A binder for this site on a glyoxalase from an Actinomycetes bacterium has to grip a surface made largely of loops and short stretches of strand. Leucine, isoleucine and proline side chains lie scattered among glycines, small polar residues and exposed backbone, so nonpolar contact has to be combined with well-placed hydrogen bonds.

Target sequence: MRLHHVNIAVHPDLLEAEMGFLAGCLGLSRLDPGPELAERARWYEFPDGSQVHLSRTTDPISTRPGHIALDVGDALDEIDQRLVAAGLSPQRQQGREPAVSLVSDPAGHLWELRAPD

Starting minibinder, 68 residues: QSQEEKYYIIKSILYKFAVKNPKDAILAAQVRTKLLVEGVSDEFFEKVKEIAEKNPEKLKEYLEKFLQ

The predicted pose of the binder on its target:
């Protein structure tokens, strides 16, 4: 059993900013959903083939916490630098092993970015 | 009100701010991350609620000062 994808709900007016977070900061590749879905689907792929799908909602984002944790291999410092360059404020957790950064994305979701165990 | 309830109320205010001002979604994200790590003080909580209700056009300036 392995993760196929996660779906992340995003307000339509925040969609472009969230796409920039996934592609520009996290470095995910945009996946081609095929011609029937190309207008609506916004799919991104991790190096292992699992995916993030962006869905649209005008509903308020649920206030209960949940987050996605990514093992980013050796890339944590590089990703933190891209996040800072994008104006985000990743919070590197002091004294933690393995290294961890926490960051909220433009859509209001929380991410944990971590080095390997 | 608990720290968790204060955070979710502020998160809701920041979400609405970002939707209304999409170019400031990054600012809202910065504030959310800072509050998650540092917690929500009573002073910040009451001030943001007041500004959001009475003078929402000044929210951006207040949040920018908070991050400094």
């Amino acid at each position: 059993m392995r993760l196929h994808h996660v779906n992340i709900a995003v307000h339509p007016d925040l969609l472009e900013a969230e796409m920039g977070f996934l592609a520009g900061c996290l470095g995910l590749s945009r996946l081609d959903p095929g011609p029937e879905l190309a207008e609506r689907a916004r799919w991104y792929e991790f190096p292992d083939g699992s995916q993030v799908h962006l869905s649209r909602t005008t509903d308020p984002i649920s206030t209960r916490p949940g987050h996605i944790a990514l093992d980013v291999g050796d890339a944590l410092d590089e990703i933190d630098q891209r996040l800072v360059a994008a104006g985000l404020s990743p919070q590197r957790q002091q004294g933690r092993e393995p290294a961890v950064s926490l960051v909220s994305d433009p859509a209001g979701h929380l991410w944990e970015l971590r080095a390997p165990d | 009100q608990s720290q968790e309830e204060k955070y979710y109320i502020i998160k809701s205010i920041l979400y609405k701010f970002a939707v209304k001002n999409p170019k400031d979604a990054i600012l809202a994200a910065q504030v959310r991350t800072k509050l998650l790590v540092e917690g929500v003080s009573d002073e910040f909580f009451e001030k943001v609620k007041e500004i959001a209700e009475k003078n929402p056009e000044k929210l951006k300036e207040y949040l920018e000062k908070f991050l400094q």

At the start, the binder's first helix lay against the target around Leu14 and the loop from Pro60 to Pro65, while its second helix covered Gly87 to Gln91 and Ser104 to Leu110. All structures and binding effects described here were computed, and none was measured. Each round altered the best design so far, called the baseline, and was judged against it.

## Round 1: A25Q

Ala25, in the binder's second helix, rested against the target's Pro106. Per the model, A25Q probably impaired recognition of the target, and it was dropped. The variant could not be placed reliably, but a longer, polar side chain may have been a poor fit where a methyl group had met the proline ring.

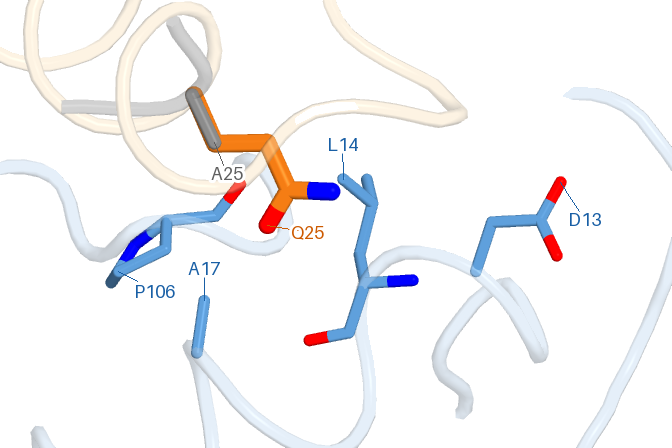
A25Q laid onto the earlier design's pose, with the old side chain gray, the new one orange, and target residues including Leu14 and Pro106 blue. In every panel, a dashed line is a polar contact in that particular model; the discussion ignores those that don't recur across predictions.

## Round 2: Y15F

Y15F removed the hydroxyl from the binder's Tyr15, a first-helix residue lying against the target's Pro60 and Ile61. Under this variant, interaction with the target was predicted to be disfavoured, so tyrosine stayed. No dependable complex emerged, though the result suggested that a polar group on the ring was useful beside this loop.

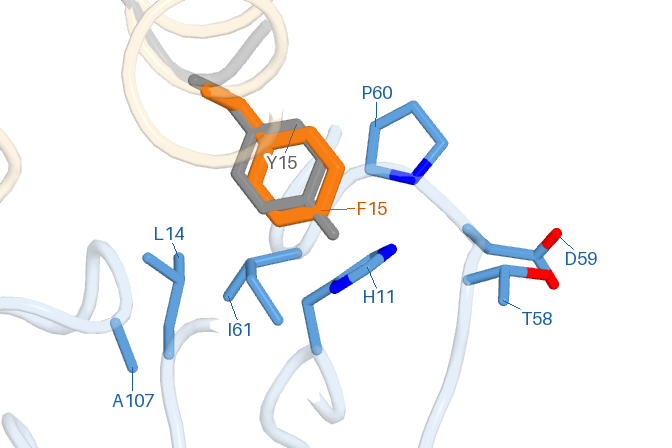
Y15F beside the target's Leu14, Pro60 and Ile61.

## Round 3: R32W

The binder's Arg32, in the second helix, hydrogen-bonded to the target's Ser104 and the backbone of Asp105. With R32W, the binder was predicted to hold tighter than the baseline, and it took that design's place.

Trp32 lay against the target's Ser104 and Gly108. The binder's Lys11 also gained contact with the target's Ile61 and Gly108, including a hydrogen bond to the glycine backbone. A flat indole plausibly suited a patch where small residues leave the main chain accessible, outweighing the arginine's lost bonds.

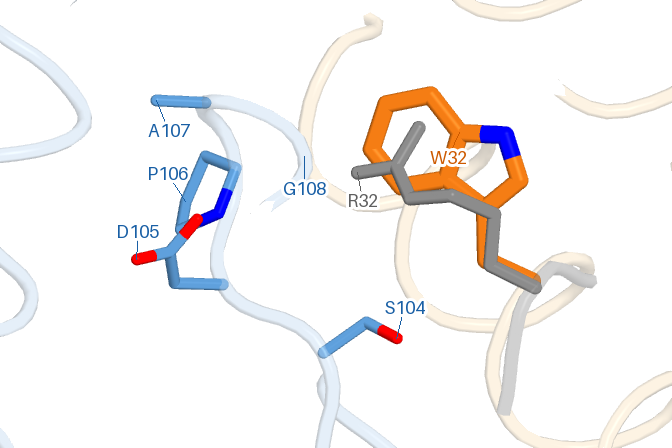
R32W with the target stretch from Ser104 to Gly108.

## Round 4: V19Q and V37Q

Two binder valines became glutamine: Val19 in the first helix, which touched the target's His11 and Leu14, and Val37 in the second, which touched its Gln91. The computed binding call for the pair was a large loss, and both valines stayed. No trustworthy arrangement was found. Compact nonpolar side chains may have fitted these spots better, but the damage could not be assigned to either change.

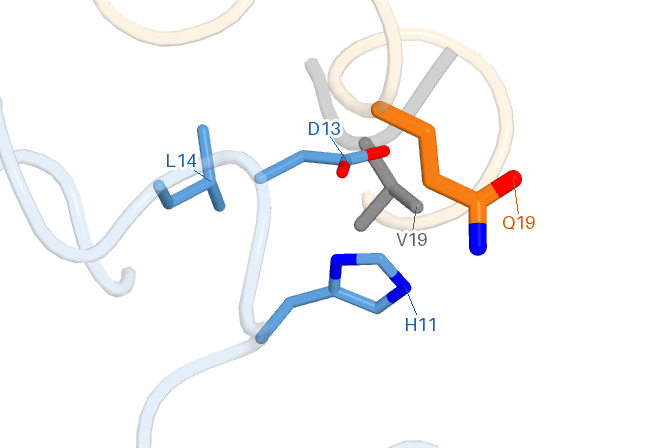
V19Q near the target's His11, Asp13 and Leu14.

## Round 5: Y15H

In the current baseline, the binder's Tyr15 contacted the target's Leu14 and Ile61. According to the structural model, Y15H greatly decreased binding, and the baseline stood. The variant's placement was uncertain. With its neighbours unchanged, the smaller, more polar ring perhaps failed to span the two aliphatic side chains.

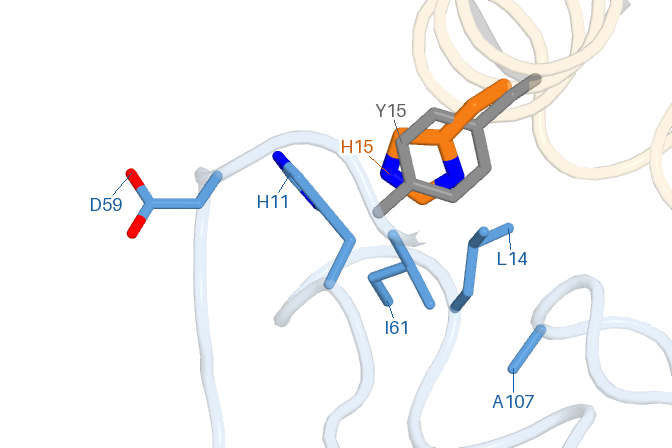
Y15H among the target's His11, Leu14 and Ile61.

## Round 6: K11T

From the first helix, the binder's Lys11 touched the target's Ile61 and Gly108 and hydrogen-bonded to the latter's backbone. Per the model, K11T probably impaired recognition severely, and it was discarded. There was no reliable complex to inspect, but a short, branched threonine seemed unlikely to reproduce lysine's reach.

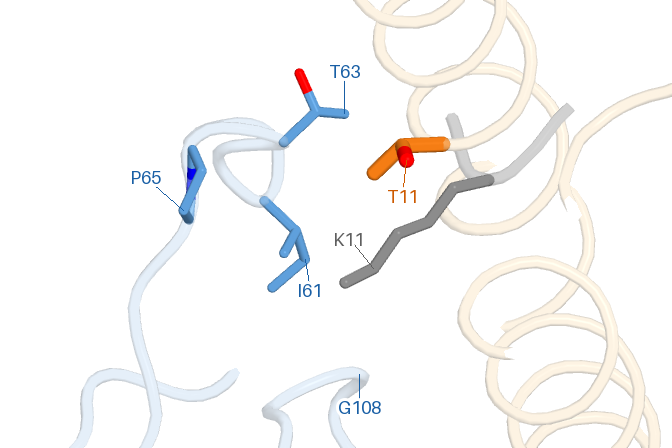
K11T near the target's Ile61, Pro65 and Gly108.

## Round 7: Q30R

The binder's Gln30, in the second helix, lay along the target's Gly87 and Leu88, with hydrogen bonds to Ser89 and the Gly87 backbone. Under Q30R, interaction was predicted to be favoured, and the change entered the baseline.

Arg30 kept the packing and the Ser89 bond but lost the bond to Gly87, and the binder's Thr33 lost one to the target's Ser104. These contacts did not explain the gain. Added positive charge may have helped against a target that is acidic overall.

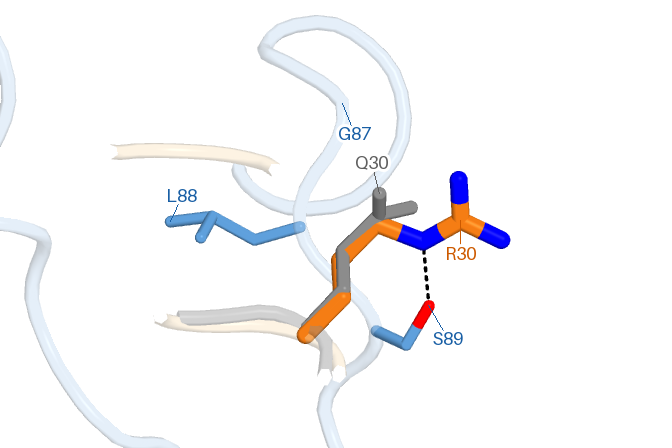
Q30R alongside the target's Gly87, Leu88 and Ser89.

## Round 8: K23E

K23E reversed the charge of Lys23, a binder loop residue with no consistent target contact. The modelled binder was likely on par with the baseline, which was retained. Glu23 also stayed clear of the target, presumably the reason either charge was acceptable.

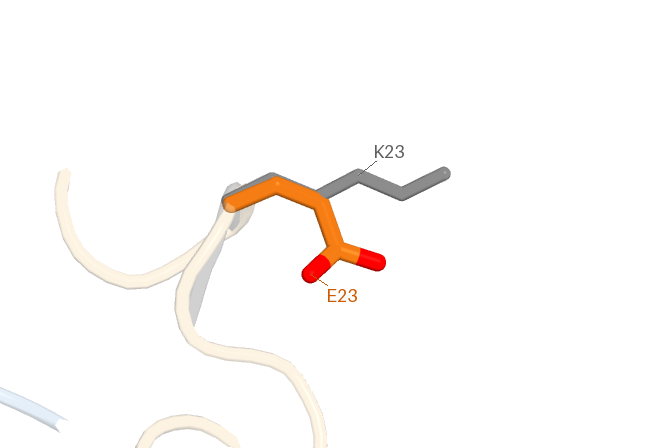
K23E, with no target residue near enough to be drawn.

## Round 9: S12N, A18S, A29N and R30K

In the binder's first helix, Ser12 grazed the target's Ile61 and Ala18 grazed its Leu14. In the second, Ala29 sat against the target's Ser104, and Arg30 engaged its Gly87 to Ser89 loop. The predicted binding call for S12N, A18S, A29N and R30K together was a large loss, and none was kept.

The model settled on no convincing complex. Asparagine could have crowded the space that Ala29 occupied, although the other changes could also have contributed.

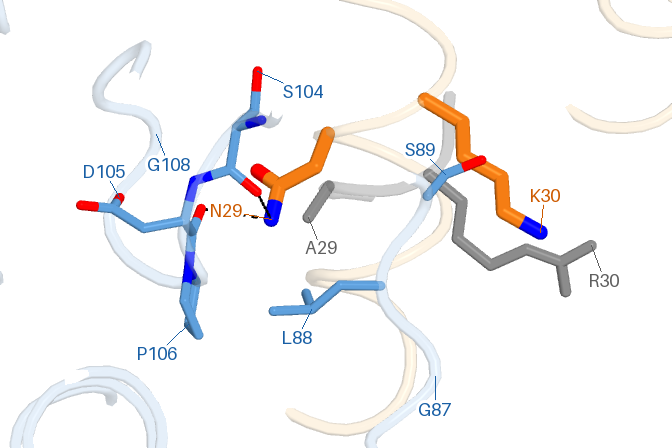
A29N and R30K with the target's Gly87 to Ser89 and Ser104 to Pro106.

## Round 10: E4P, K11Y, A29T and R30F

The binder's Glu4, early in the first helix, formed a salt bridge with the target's Arg64. Its Lys11, Ala29 and Arg30 still engaged target residues Gly108, Ser104 and Ser89, respectively. According to the structural model, combining E4P, K11Y, A29T and R30F sharply decreased binding, so the baseline held.

No credible binding arrangement resulted. The set removed side chains that made polar links, introduced a proline into a helix and added bulk near the target's Ser104, any of which might have hurt.

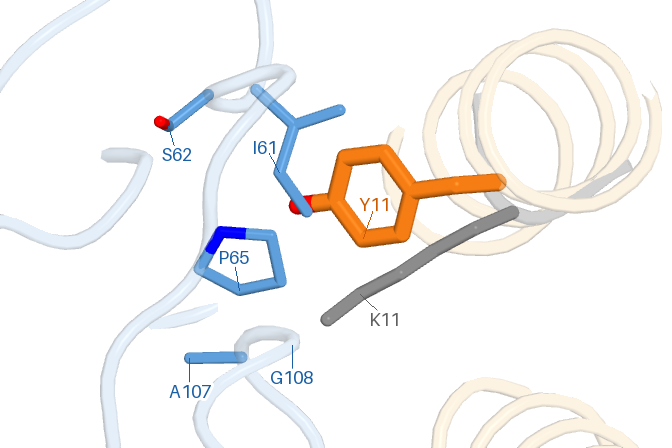
K11Y laid onto the earlier design's pose, near the target's Ile61, Pro65 and Gly108.

## Round 11: S12Q, Y15H, K23E and L36A

The binder's Ser12 brushed the target's Ile61, and its Tyr15 met both that residue and Leu14. Binder Lys23 remained out of contact, while Leu36, in the second helix, touched the target's Leu110. Per the model, S12Q, Y15H, K23E and L36A together probably enhanced recognition, and all four were carried forward.

Gln12 hydrogen-bonded to the target's Ile61 backbone, His15 kept contact with Ile61, Ala36 still reached Leu110, and Glu23 remained free. The binder's Ala18 settled against the target's Leu14, while its Tyr8, Lys11 and Pro22 lost packing with target Pro65, Gly108 and Asp13, respectively.

Since Y15H alone had fared so badly, its effect evidently depended on the surrounding sequence. The new backbone bond may have compensated for the smaller ring, but no variant isolated it.

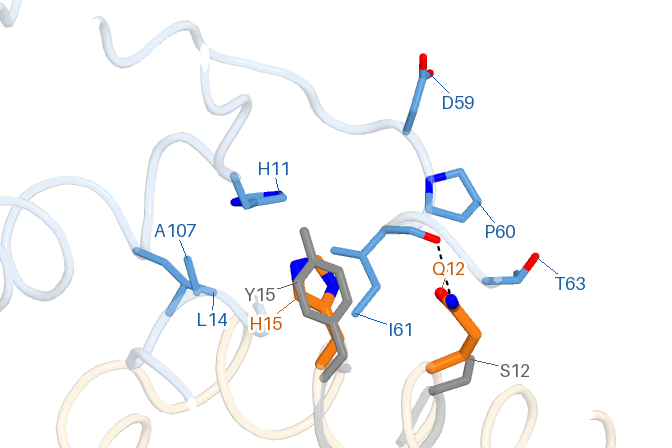
Y15H and S12Q beside the target's Leu14, Pro60 and Ile61.

## Round 12: H15A and W32A

Two binder rings were cut back to alanine: His15, against the target's Ile61, and Trp32, against its Ala107 and Gly108. Under this variant, interaction was expected to be disfavoured, and both rings stayed.

Ala15 had no lasting contact, and Ala32 only skimmed the target's Ser104. The binder also lost Lys11's packing and Gln12's hydrogen bond at target Ile61, along with Ala25's contact with target Pro106. One or both rings may therefore have helped seat the wider interface.

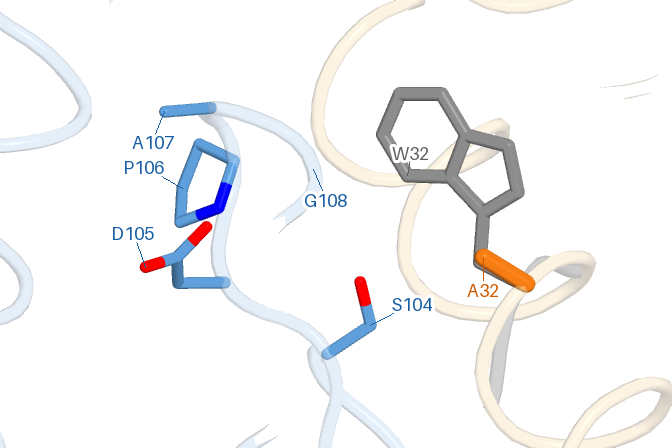
W32A with the target's Ser104 to Gly108.

## Round 13: E4A, V19N, R30V and V37H

The binder's Glu4 now lightly touched the target's Pro65, and Val19 met its His11 and Leu14. On the second helix, Arg30 engaged target Leu88 and Ser89, and Val37 met target Gln91. With E4A, V19N, R30V and V37H, the binder was predicted to be far looser than the baseline, and the set was rejected.

Its position on the target was unresolved. As in round 4, both valines had become polar, a possible common cause, though losing the arginine could also have mattered.

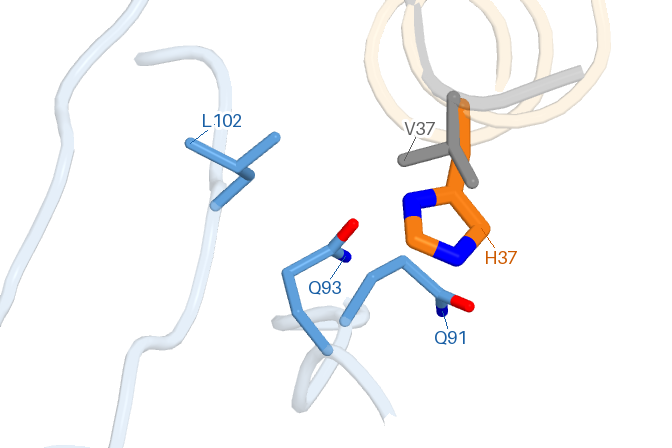
V37H laid onto the earlier design's pose, near the target's Gln91, Gln93 and Leu102.

## Round 14: I10V and L63A

Neither Ile10, in the binder's first helix, nor Leu63, in its fourth, made sustained contact with the target. The computed binding call for I10V with L63A was a gain, and both joined the baseline.

The smaller side chains also stayed off the interface, yet the binder's Lys11, Trp32 and Val37 gained contact with the target's Gly108, Ser104 and Leu102, respectively. Altered packing within the binder may have let its helices sit more snugly, though the share of each change was unknown.

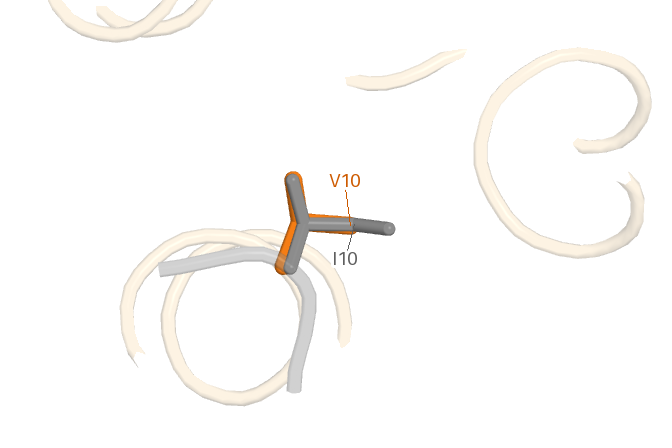
I10V, with no target residue close enough to appear.

## Round 15: A25L

The binder's Ala25 still rested on the target's Pro106. According to the structural model, A25L decreased binding substantially, and alanine was kept. The complex could not be modelled with confidence. Because polar glutamine and nonpolar leucine had both done poorly here, lack of room was the likeliest explanation.

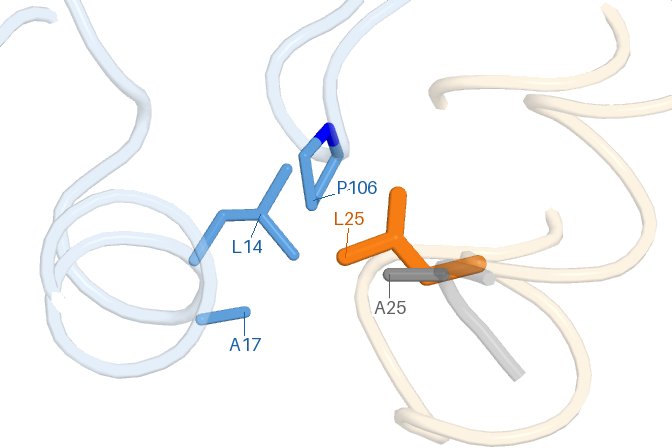
A25L near the target's Leu14, Ala17 and Pro106.

## Round 16: E4I and K6M

Near the start of the binder's first helix, Glu4 made only glancing contact with the target's Arg64 and Pro65, and Lys6 had no regular partner. Per the model, E4I with K6M probably left recognition intact, and the baseline was unchanged. Neither new side chain engaged the target, suggesting that this end of the helix contributed little by then, despite its earlier salt bridge.

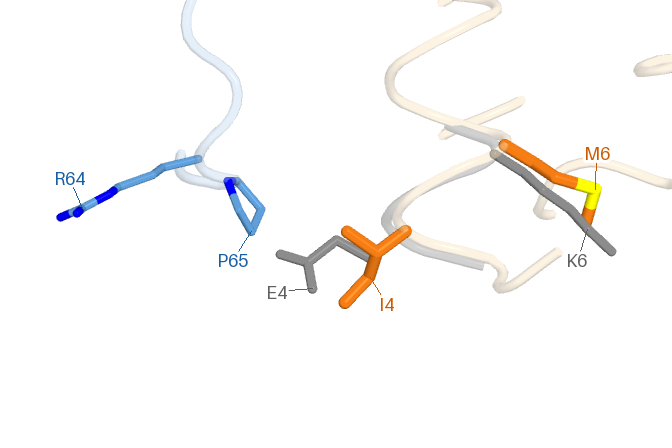
E4I and K6M with the target's Arg64 and Pro65.

## Round 17: R30A and V37K

The binder's Arg30 lay along the target's Gly87 and Leu88 and bonded to Ser89, while its Val37 touched target Gln91 and Leu102. Under R30A with V37K, interaction was predicted to be strongly disfavoured, and neither was adopted.

Ala30 scarcely reached the loop. Lys37 kept target Gln91 and hydrogen-bonded to the backbone of Arg92, but gave up Leu102. The binder's Ala29 gained contact with target Asp105, whereas its Ala25 and Trp32 lost target Pro106 and Ala107, respectively. The new bond apparently could not repay these combined losses.

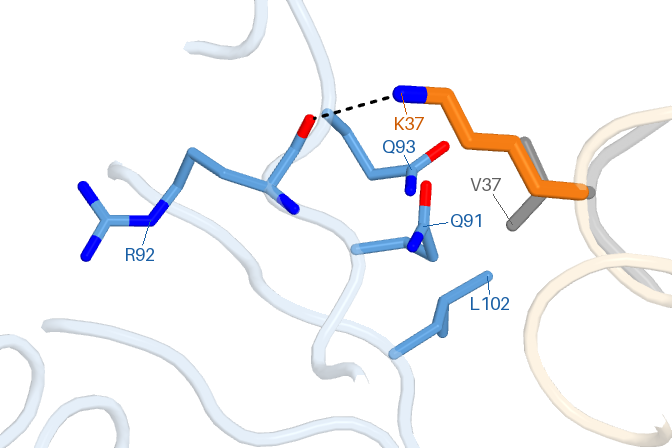
V37K beside the target's Gln91, Arg92 and Leu102.

## Round 18: K11R

The binder's Lys11 lay against the target's Ile61 and Gly108 and bonded to the glycine backbone. With K11R, the modelled binder was likely much looser than the baseline, so lysine stayed.

Arg11 preserved the hydrogen bond but lost the packing, and the binder's Ala25 parted from the target's Pro106. Positive charge thus seemed insufficient, and lysine's slender shape probably fitted better than a broad guanidinium group.

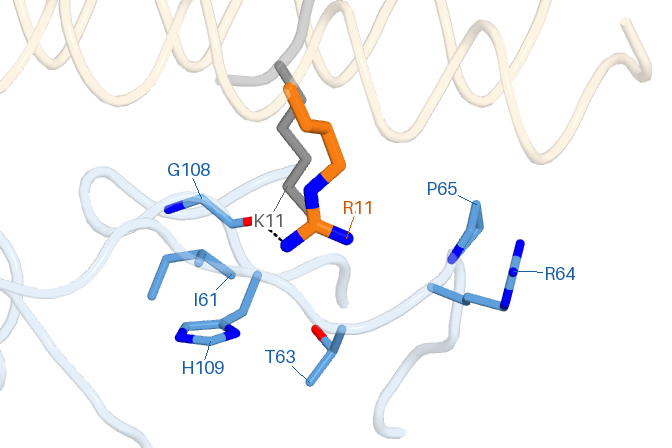
K11R near the target's Ile61, Gly108 and His109.

## The resulting design

The best design came from round 14 and was predicted to bind far better than the start, with a confidently modelled interface. It carried I10V, S12Q, Y15H, K23E, Q30R, R32W, L36A and L63A.

Final sequence: QSQEEKYYIVKQILHKFAVKNPEDAILAARVWTKLAVEGVSDEFFEKVKEIAEKNPEKLKEYAEKFLQ

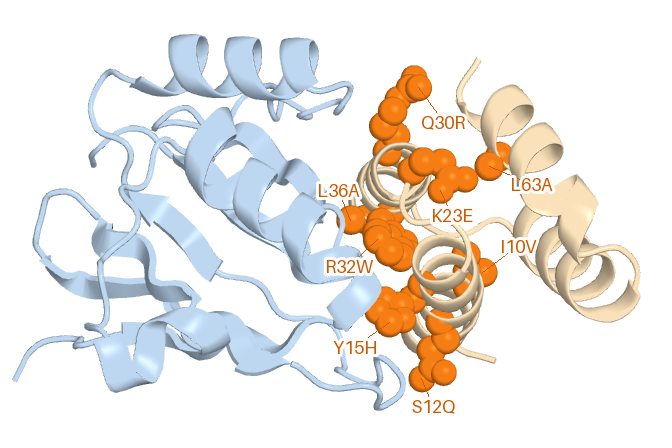
The whole final complex, with the target pale blue, the binder pale orange and side chains that differ from the start as orange spheres.

## What the target wants

On the binder's first helix, the predictions favoured lysine at 11, bridging the target's Ile61 and Gly108. They also favoured a ring bearing a polar group at 15, with histidine succeeding only in a set that included Gln12 and its backbone bond. On the second helix, single changes supported a broad tryptophan at 32 over the target's Ser104 to Gly108, and a long, hydrogen-bonding arginine at 30 along its Gly87 to Ser89. The binder's Tyr8, Ile26 and Thr33 also made contacts but were never varied.

Around these, the predictions favoured small nonpolar side chains: clearly alanine at binder position 25 and, on the weaker evidence of combined changes, alanine at 29 and valine at 19 and 37. Positions 4, 6 and 23 tolerated the substitutions of rounds 8 and 16, and trimming 10 and 63 together helped from outside the interface. The changes to avoid were added bulk at 25, replacement of Lys11 even by arginine and, more tentatively, larger residues at 29 or polar ones at 19 and 37.